# Fitting a minibinder to a ferritin-like helical surface

The site on this ferritin-like diiron domain-containing protein posed a mixed chemical problem. Its helices displayed methionine, phenylalanine and alanine among charged lysine, glutamate and arginine side chains. Covering nonpolar surface generally favors binding, but taking water away from a charged group carries a cost unless a new partner replaces it.

Target sequence: MKDLKGTKTEKNLMEAFAGESQARNKYTYFASKAKKEGYEQIASIFLETAENEKEHAKLHFKKLEGIGNTIDNLKAAAAGENFEWTEMYPRMAKDAREEGFEEIAKMFEGIAEIEKGHEARYQKLLKI

Starting minibinder, 64 residues: SRPLTAEELFRRAVEELEEGRFEEFIDYAFRAYVRASGLLERRIYLLRFAVYWAIGYPAYARSR

Predicted complex (target, then binder):
Amino acid sequence: MKDLKGTKTEKNLMEAFAGESQARNKYTYFASKAKKEGYEQIASIFLETAENEKEHAKLHFKKLEGIGNTIDNLKAAAAGENFEWTEMYPRMAKDAREEGFEEIAKMFEGIAEIEKGHEARYQKLLKI
Amino acid sequence: SRPLTAEELFRRAVEELEEGRFEEFIDYAFRAYVRASGLLERRIYLLRFAVYWAIGYPAYARSR
Repeated sequence: MKDLKGTKTEKNLMEAFAGESQARNKYTYFASKAKKEGYEQIASIFLETAENEKEHAKLHFKKLEGIGNTIDNLKAAAAGENFEWTEMYPRMAKDAREEGFEEIAKMFEGIAEIEKGHEARYQKLLKI
Repeated sequence: SRPLTAEELFRRAVEELEEGRFEEFIDYAFRAYVRASGLLERRIYLLRFAVYWAIGYPAYARSR
């Protein structure tokens, strides 16, 4: 049996997971705009595409062993939220403020506070 | 002289992304993912990669 570790195929799966995940989100935003403009059929098509992209991303994610049991997934989610509110968003807010984008800096700080709350919720669930 | 750790590799990936070198970002991020010491750490790097991928991909796609 072939081991995926370190192969081009594993790298391609990683890239596909990221790309499909972003595309899925993008299509939901396009659907919202189409609906606001009165194009209900077009909005429905964007949502169908978003669902397909979500399923494609899940296939890749499963091959990468990204989904474990619920405890494993809570641990991964908590770690991700911790990274975002302690490292990623604070750096992004600092950069935005230094460049004069005060409203964007505040947005990043606000999101960091939300992610902090998300981590706390996941940690509480891990104690049950 | 010793091999880079997973964290050092991912930090380098982010540096490449910040310099506009999207393919180098992917390569370093994947190396970090492979170097990770366990399944939890692999999942963390995979999810971090997806976040940074979303940041860099639009500019990269336009430049192709």

Every structure and every effect on binding described here was predicted by computer, and none was measured. Each mutant was built from, and compared with, the best design up to that point, called the parent.

## 1. Positions 30, 46 and 48

With glutamine in place of Phe30, tryptophan in place of Leu46 and tyrosine in place of Arg48, the design ended up a far weaker predicted binder. In the parent, Phe30 lay against target Gly6, Glu10, Lys11 and Met14, Leu46 against target Met14, Phe17, Phe61 and Leu64, and Arg48 against target Phe83. The mutant could not be placed reliably, and no single substitution could be blamed.

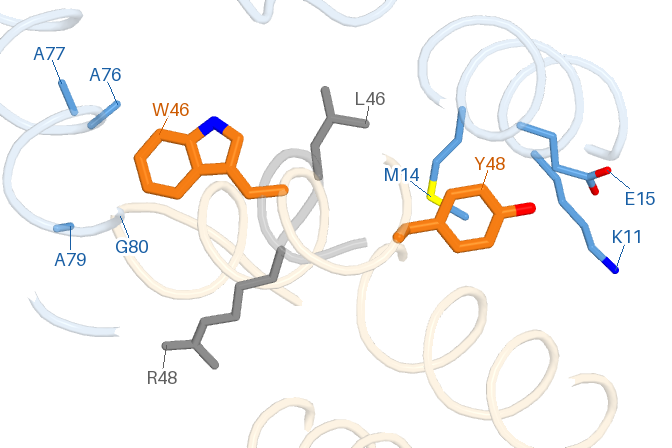
Tryptophan in place of Leu46 and tyrosine in place of Arg48, overlaid on the parent's pose, with old side chains gray, new ones orange and target residues, including Met14 and Ala79, blue. Throughout, dashed lines are the polar contacts of just the one model drawn; a bond that most other predictions lack is treated as absent in the text.

## 2. Position 46

Next to the parent, the mutant with methionine in place of Leu46 was predicted to bind worse. Methionine still reached target Phe17, Phe61 and Leu64 but lost Met14. Both side chains are hydrophobic, so leucine's branched, less flexible shape probably fitted this patch better.

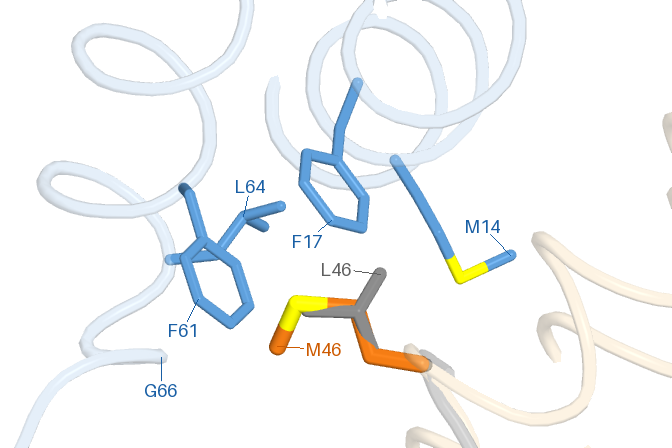
Methionine in place of Leu46, with target Met14, Phe17, Phe61 and Leu64.

## 3. Position 18

For tryptophan in place of Glu18, in the binder's first helix, computed binding was higher. The glutamate had formed a salt bridge with target Arg91, whereas the tryptophan rested on both Arg91 and Met92. Exposed salt bridges often contribute little because water competes for the charges, and a broad ring may have gained more by covering surface. This mutant became the parent.

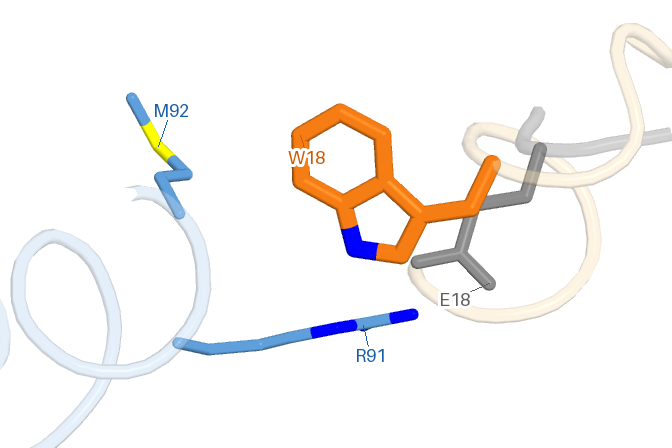
Tryptophan in place of Glu18, with target Arg91 and Met92.

## 4. Positions 26, 43 and 47

Here is what glutamine in place of Ile26, histidine in place of Arg43 and tyrosine in place of Leu47 did: they lowered predicted affinity sharply. The parent's Ile26 touched target Glu15, Leu47 met target Phe17 and Phe61, and Arg43 bonded to target Asp72 and the Glu65 backbone. No trustworthy bound arrangement emerged, so lost charge pairing and disturbed packing both remained possible causes.

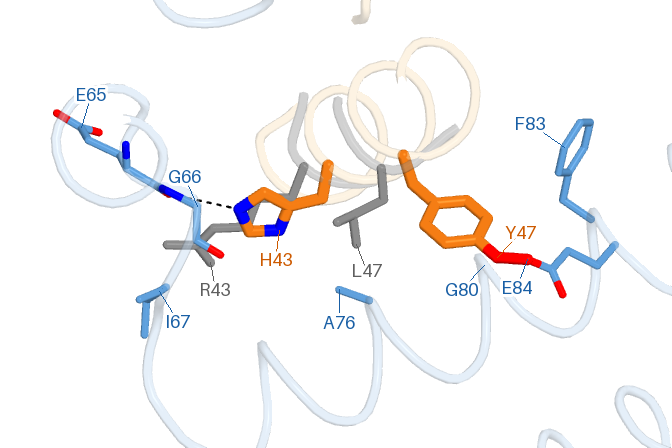
Histidine in place of Arg43 and tyrosine in place of Leu47, with target Glu65, Gly66, Ala76 and Phe83.

## 5. Positions 26, 27 and 30

Checked computationally, leucine in place of Ile26, serine in place of Asp27 and methionine in place of Phe30 looked like a major downgrade. These second-helix positions had supplied packing against target Glu15, a salt bridge to target Lys11 and an aromatic ring beside target Gly6. The charge and the ring were now gone, but without a dependable complex their effects could not be traced.

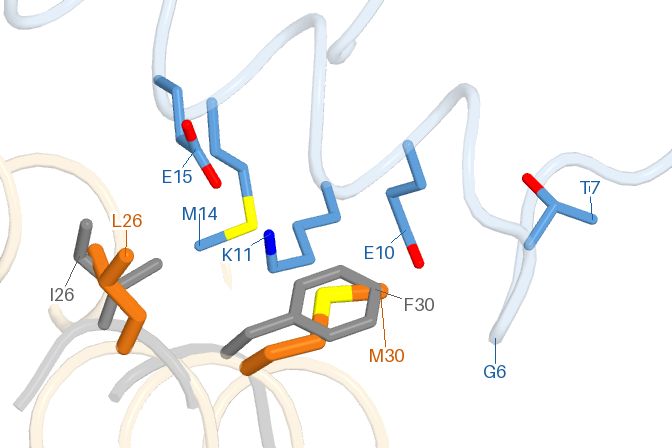
Methionine in place of Phe30 and leucine in place of Ile26, with target Gly6, Lys11, Met14 and Glu15.

## 6. Position 50

With glutamine in place of Ala50, in the third helix, the binder came out far weaker in prediction. Alanine had nestled against target Phe17 and Ala18. Glutamine traded Ala18 for target Ser21, and binder Leu47 lost contact with Phe17. A polar amide may have been poorly accommodated on this largely nonpolar surface.

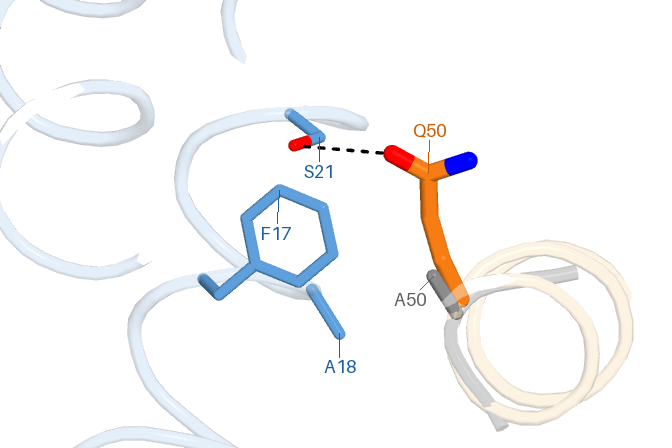
Glutamine in place of Ala50, with target Phe17, Ala18 and Ser21.

## 7. Position 33

Compared with the parent, the mutant with phenylalanine in place of Tyr33 was expected to bind better. Removing the hydroxyl cost a hydrogen bond to target Glu10, but the ring stayed against Glu10 and Met14 and also reached target Leu64. Binder Arg42 now paired with Glu10, perhaps a better partner for that carboxylate, while binder Leu47 exchanged target Phe17 for Ala76. The substitution was carried forward.

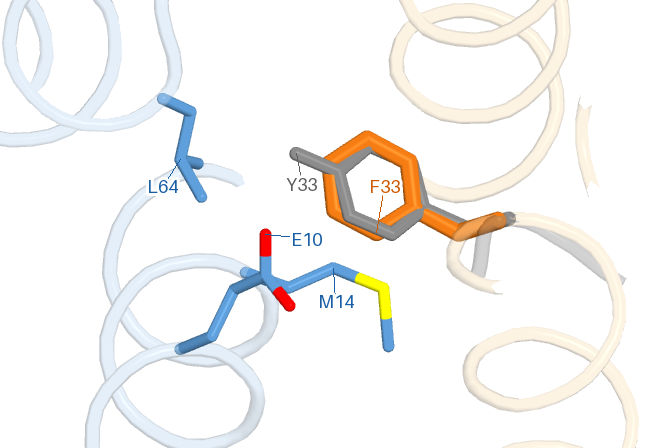
Phenylalanine in place of Tyr33, with target Glu10, Met14 and Leu64.

## 8. Position 40

For glutamate in place of Leu40, modelled binding was lower. Leucine had leaned on target Lys75 and Ala76, whereas glutamate only grazed Lys75, although binder Leu47 regained target Phe17. A nearby lysine does not guarantee a salt bridge, and this one apparently served better as a packing surface.

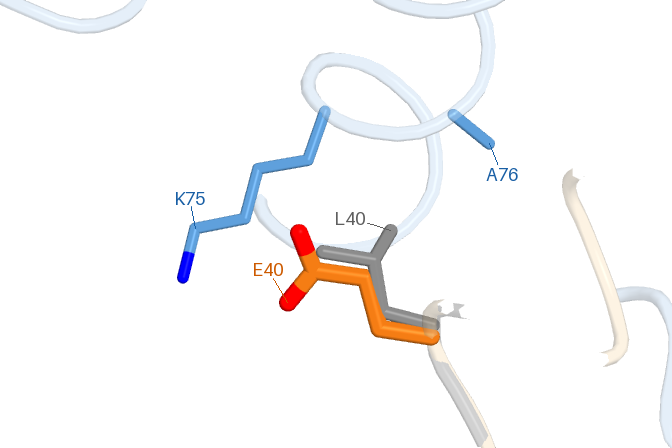
Glutamate in place of Leu40, with target Lys75 and Ala76.

## 9. Positions 30, 33 and 46

Together, aspartate in place of Phe30, lysine in place of Phe33 and glutamine in place of Leu46 greatly lowered predicted affinity. All three original side chains had gathered around target Met14, and the mutant had no reliable placement. Making a hydrophobic cluster polar plausibly removed much of the drive to associate.

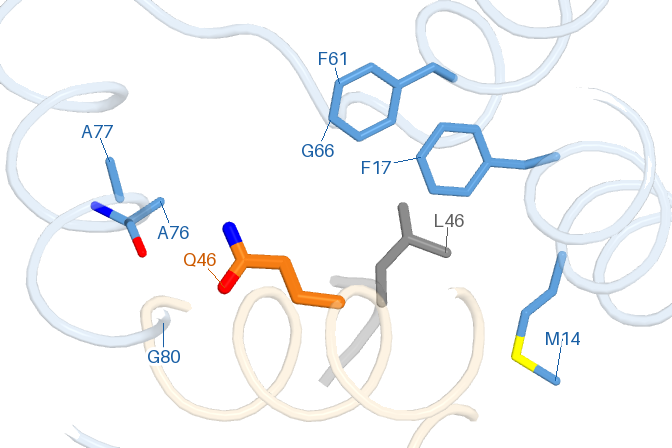
Glutamine in place of Leu46, overlaid on the parent's pose, with target Met14, Phe17 and Phe61.

## 10. Positions 29, 53 and 54

When modelled, methionine in place of Ala29, tyrosine in place of Trp53 and glutamine in place of Ala54 looked like an upgrade. Position 29 still only brushed target Met14, and Tyr53 kept tryptophan's contacts with target Ala18, Gly19 and Gln22. Gln54 stayed against Gln22, losing a backbone hydrogen bond to it but gaining a hydrogen bond to target Asn25. Elsewhere, binder Phe10 met target Phe83 and binder Leu47 left target Phe61. The new bond may have helped, but no substitution was tested alone, and all three passed into the parent.

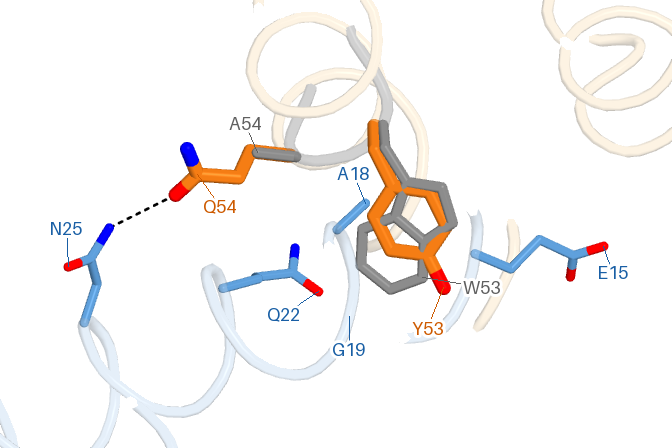
Tyrosine in place of Trp53 and glutamine in place of Ala54, with target Ala18, Gly19, Gln22 and Asn25.

## 11. Position 26

With leucine in place of Ile26, the design was predicted to bind much like the parent, which was retained. Either isomer lay against target Glu15, so branching seemed unimportant here. This suggested that the loss in mutant 5 owed more to position 27 or 30, although the parent had since changed.

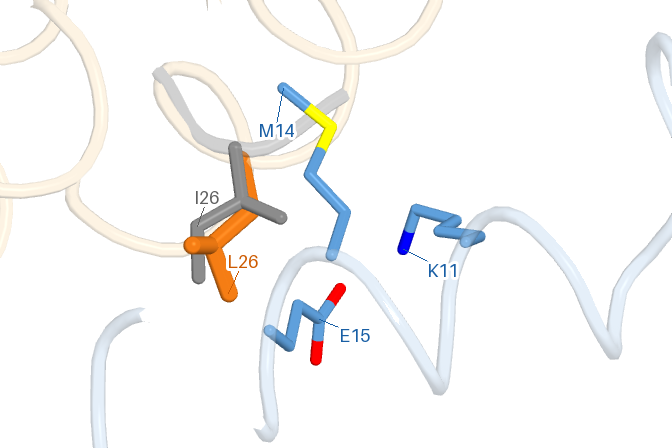
Leucine in place of Ile26, with target Lys11, Met14 and Glu15.

## 12. Position 46

Next to the parent, the mutant with phenylalanine in place of Leu46 was computed to bind far worse. Leucine at this stage touched target Phe61 and Leu64. The ring added target Met14 and Phe17, but binder Ala50 lost target Ala18. The extra bulk may have propped the helices apart, and, as with methionine, shape seemed to matter beyond hydrophobicity.

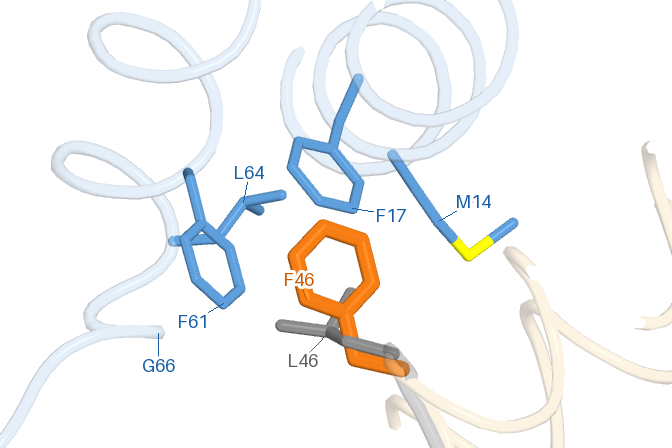
Phenylalanine in place of Leu46, with target Met14, Phe17, Phe61 and Leu64.

## 13. Position 43

For asparagine in place of Arg43, predicted binding was much lower. Asparagine preserved the hydrogen bond to the target's Glu65 backbone and the contact with Gly66, but not the salt bridge to target Asp72. A new bond from binder Arg42 to the target's Leu64 backbone did not compensate. Arginine's charge and reach were the likely missing ingredients.

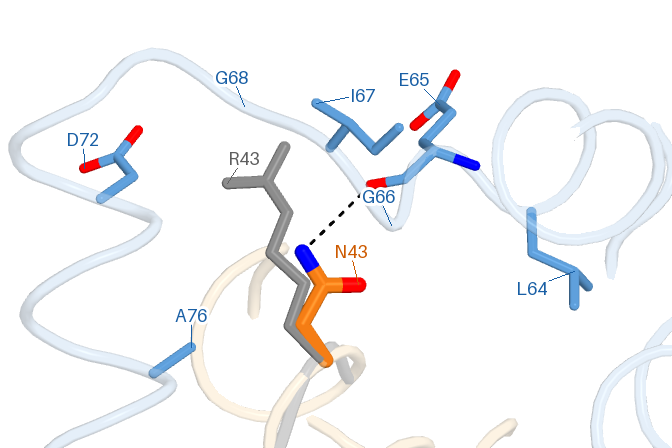
Asparagine in place of Arg43, with target Glu65, Gly66 and Asp72.

## 14. Position 50

Putting methionine in place of Ala50 left predicted affinity about unchanged, and alanine stayed. Like glutamine earlier, methionine touched target Phe17 and Ser21 instead of Phe17 and Ala18, so the contacts did not explain their different outcomes. Although the parents differed, the comparison pointed to polarity more than size as glutamine's drawback.

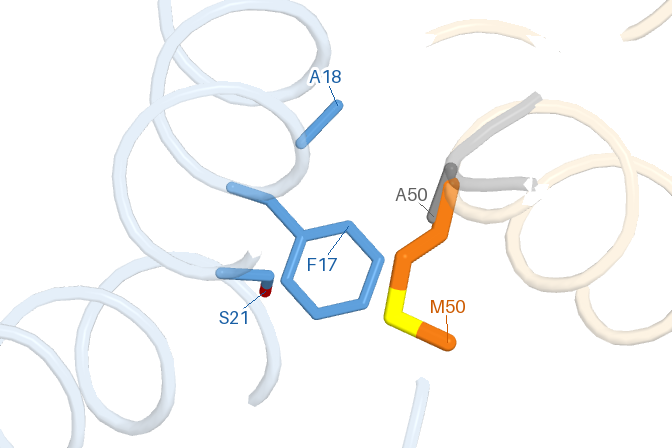
Methionine in place of Ala50, with target Phe17, Ala18 and Ser21.

## 15. Position 49

Checked by computation, tyrosine in place of Phe49 looked like a downgrade. Both rings covered target Met14, Glu15 and Ala18, but in the mutant binder Ala50 no longer touched Ala18. The hydroxyl found no hydrogen bond on the target and may have been costly to bury or have nudged the neighboring packing.

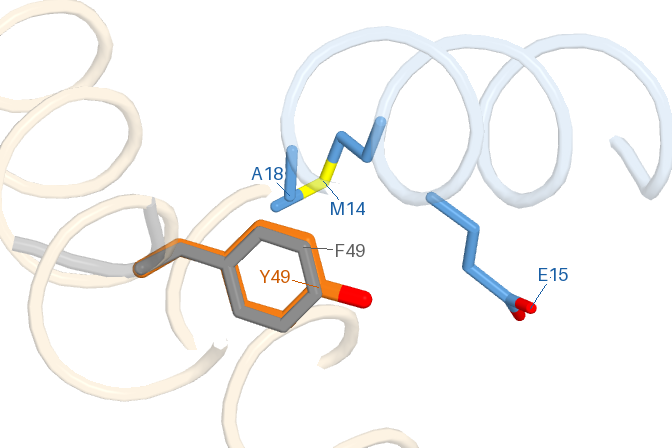
Tyrosine in place of Phe49, with target Met14, Glu15 and Ala18.

## 16. Position 30

With leucine in place of Phe30, the design ended up a much weaker predicted binder. Leucine held on to target Glu10, Lys11 and Met14, but both it and binder Val34 lost target Gly6. Glycine leaves its backbone open to close approach, and the longer, flat ring probably covered that loop better.

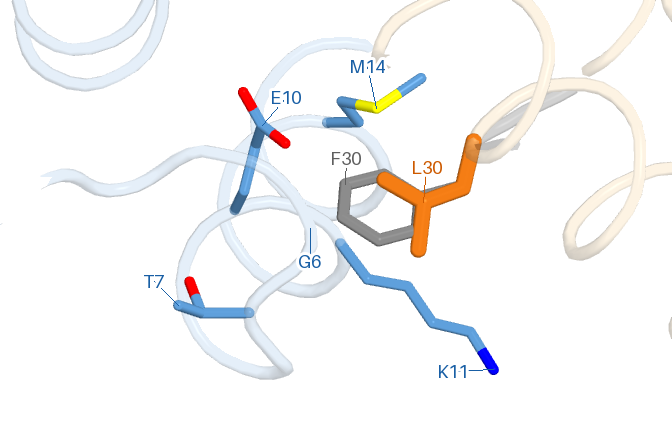
Leucine in place of Phe30, with target Gly6, Glu10, Lys11 and Met14.

## What this target asked of a binder

The best design was mutant 10, predicted to bind far better than the start, with a confidently modelled interface. Its accumulated substitutions were Trp18, Met29, Phe33, Tyr53 and Gln54.

Final sequence: SRPLTAEELFRRAVEELWEGRFEEFIDYMFRAFVRASGLLERRIYLLRFAVYYQIGYPAYARSR

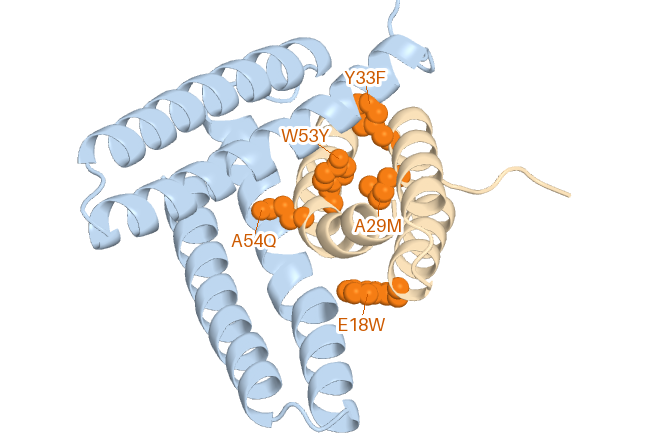
The final complex, with the target pale blue, the binder pale orange and side chains that differ from the start as orange spheres.

The predictions favored a closely fitted nonpolar center on the binder's second and third helices. Phenylalanine suited positions 30, 33 and 49 around target Met14, while leucine suited position 46 against target Phe61 and Leu64, and position 40 against target Lys75 and Ala76. Position 26 accepted isoleucine or leucine, and position 50 alanine or methionine.

Around that center, they favored arginine at 43 to pair with target Asp72 and tryptophan at 18 to cover target Arg91 and Met92. Binder Tyr53 and Gln54, near target Gln22 and Asn25, were supported only as a set with Met29.

The changes to avoid, by these predictions, were glutamate at 40, a polar amide at 50, ring hydroxyls at 33 and 49, a short neutral residue at 43, loss of the ring at 30, and a bulkier or more flexible side chain at 46, even one that touched more of the target.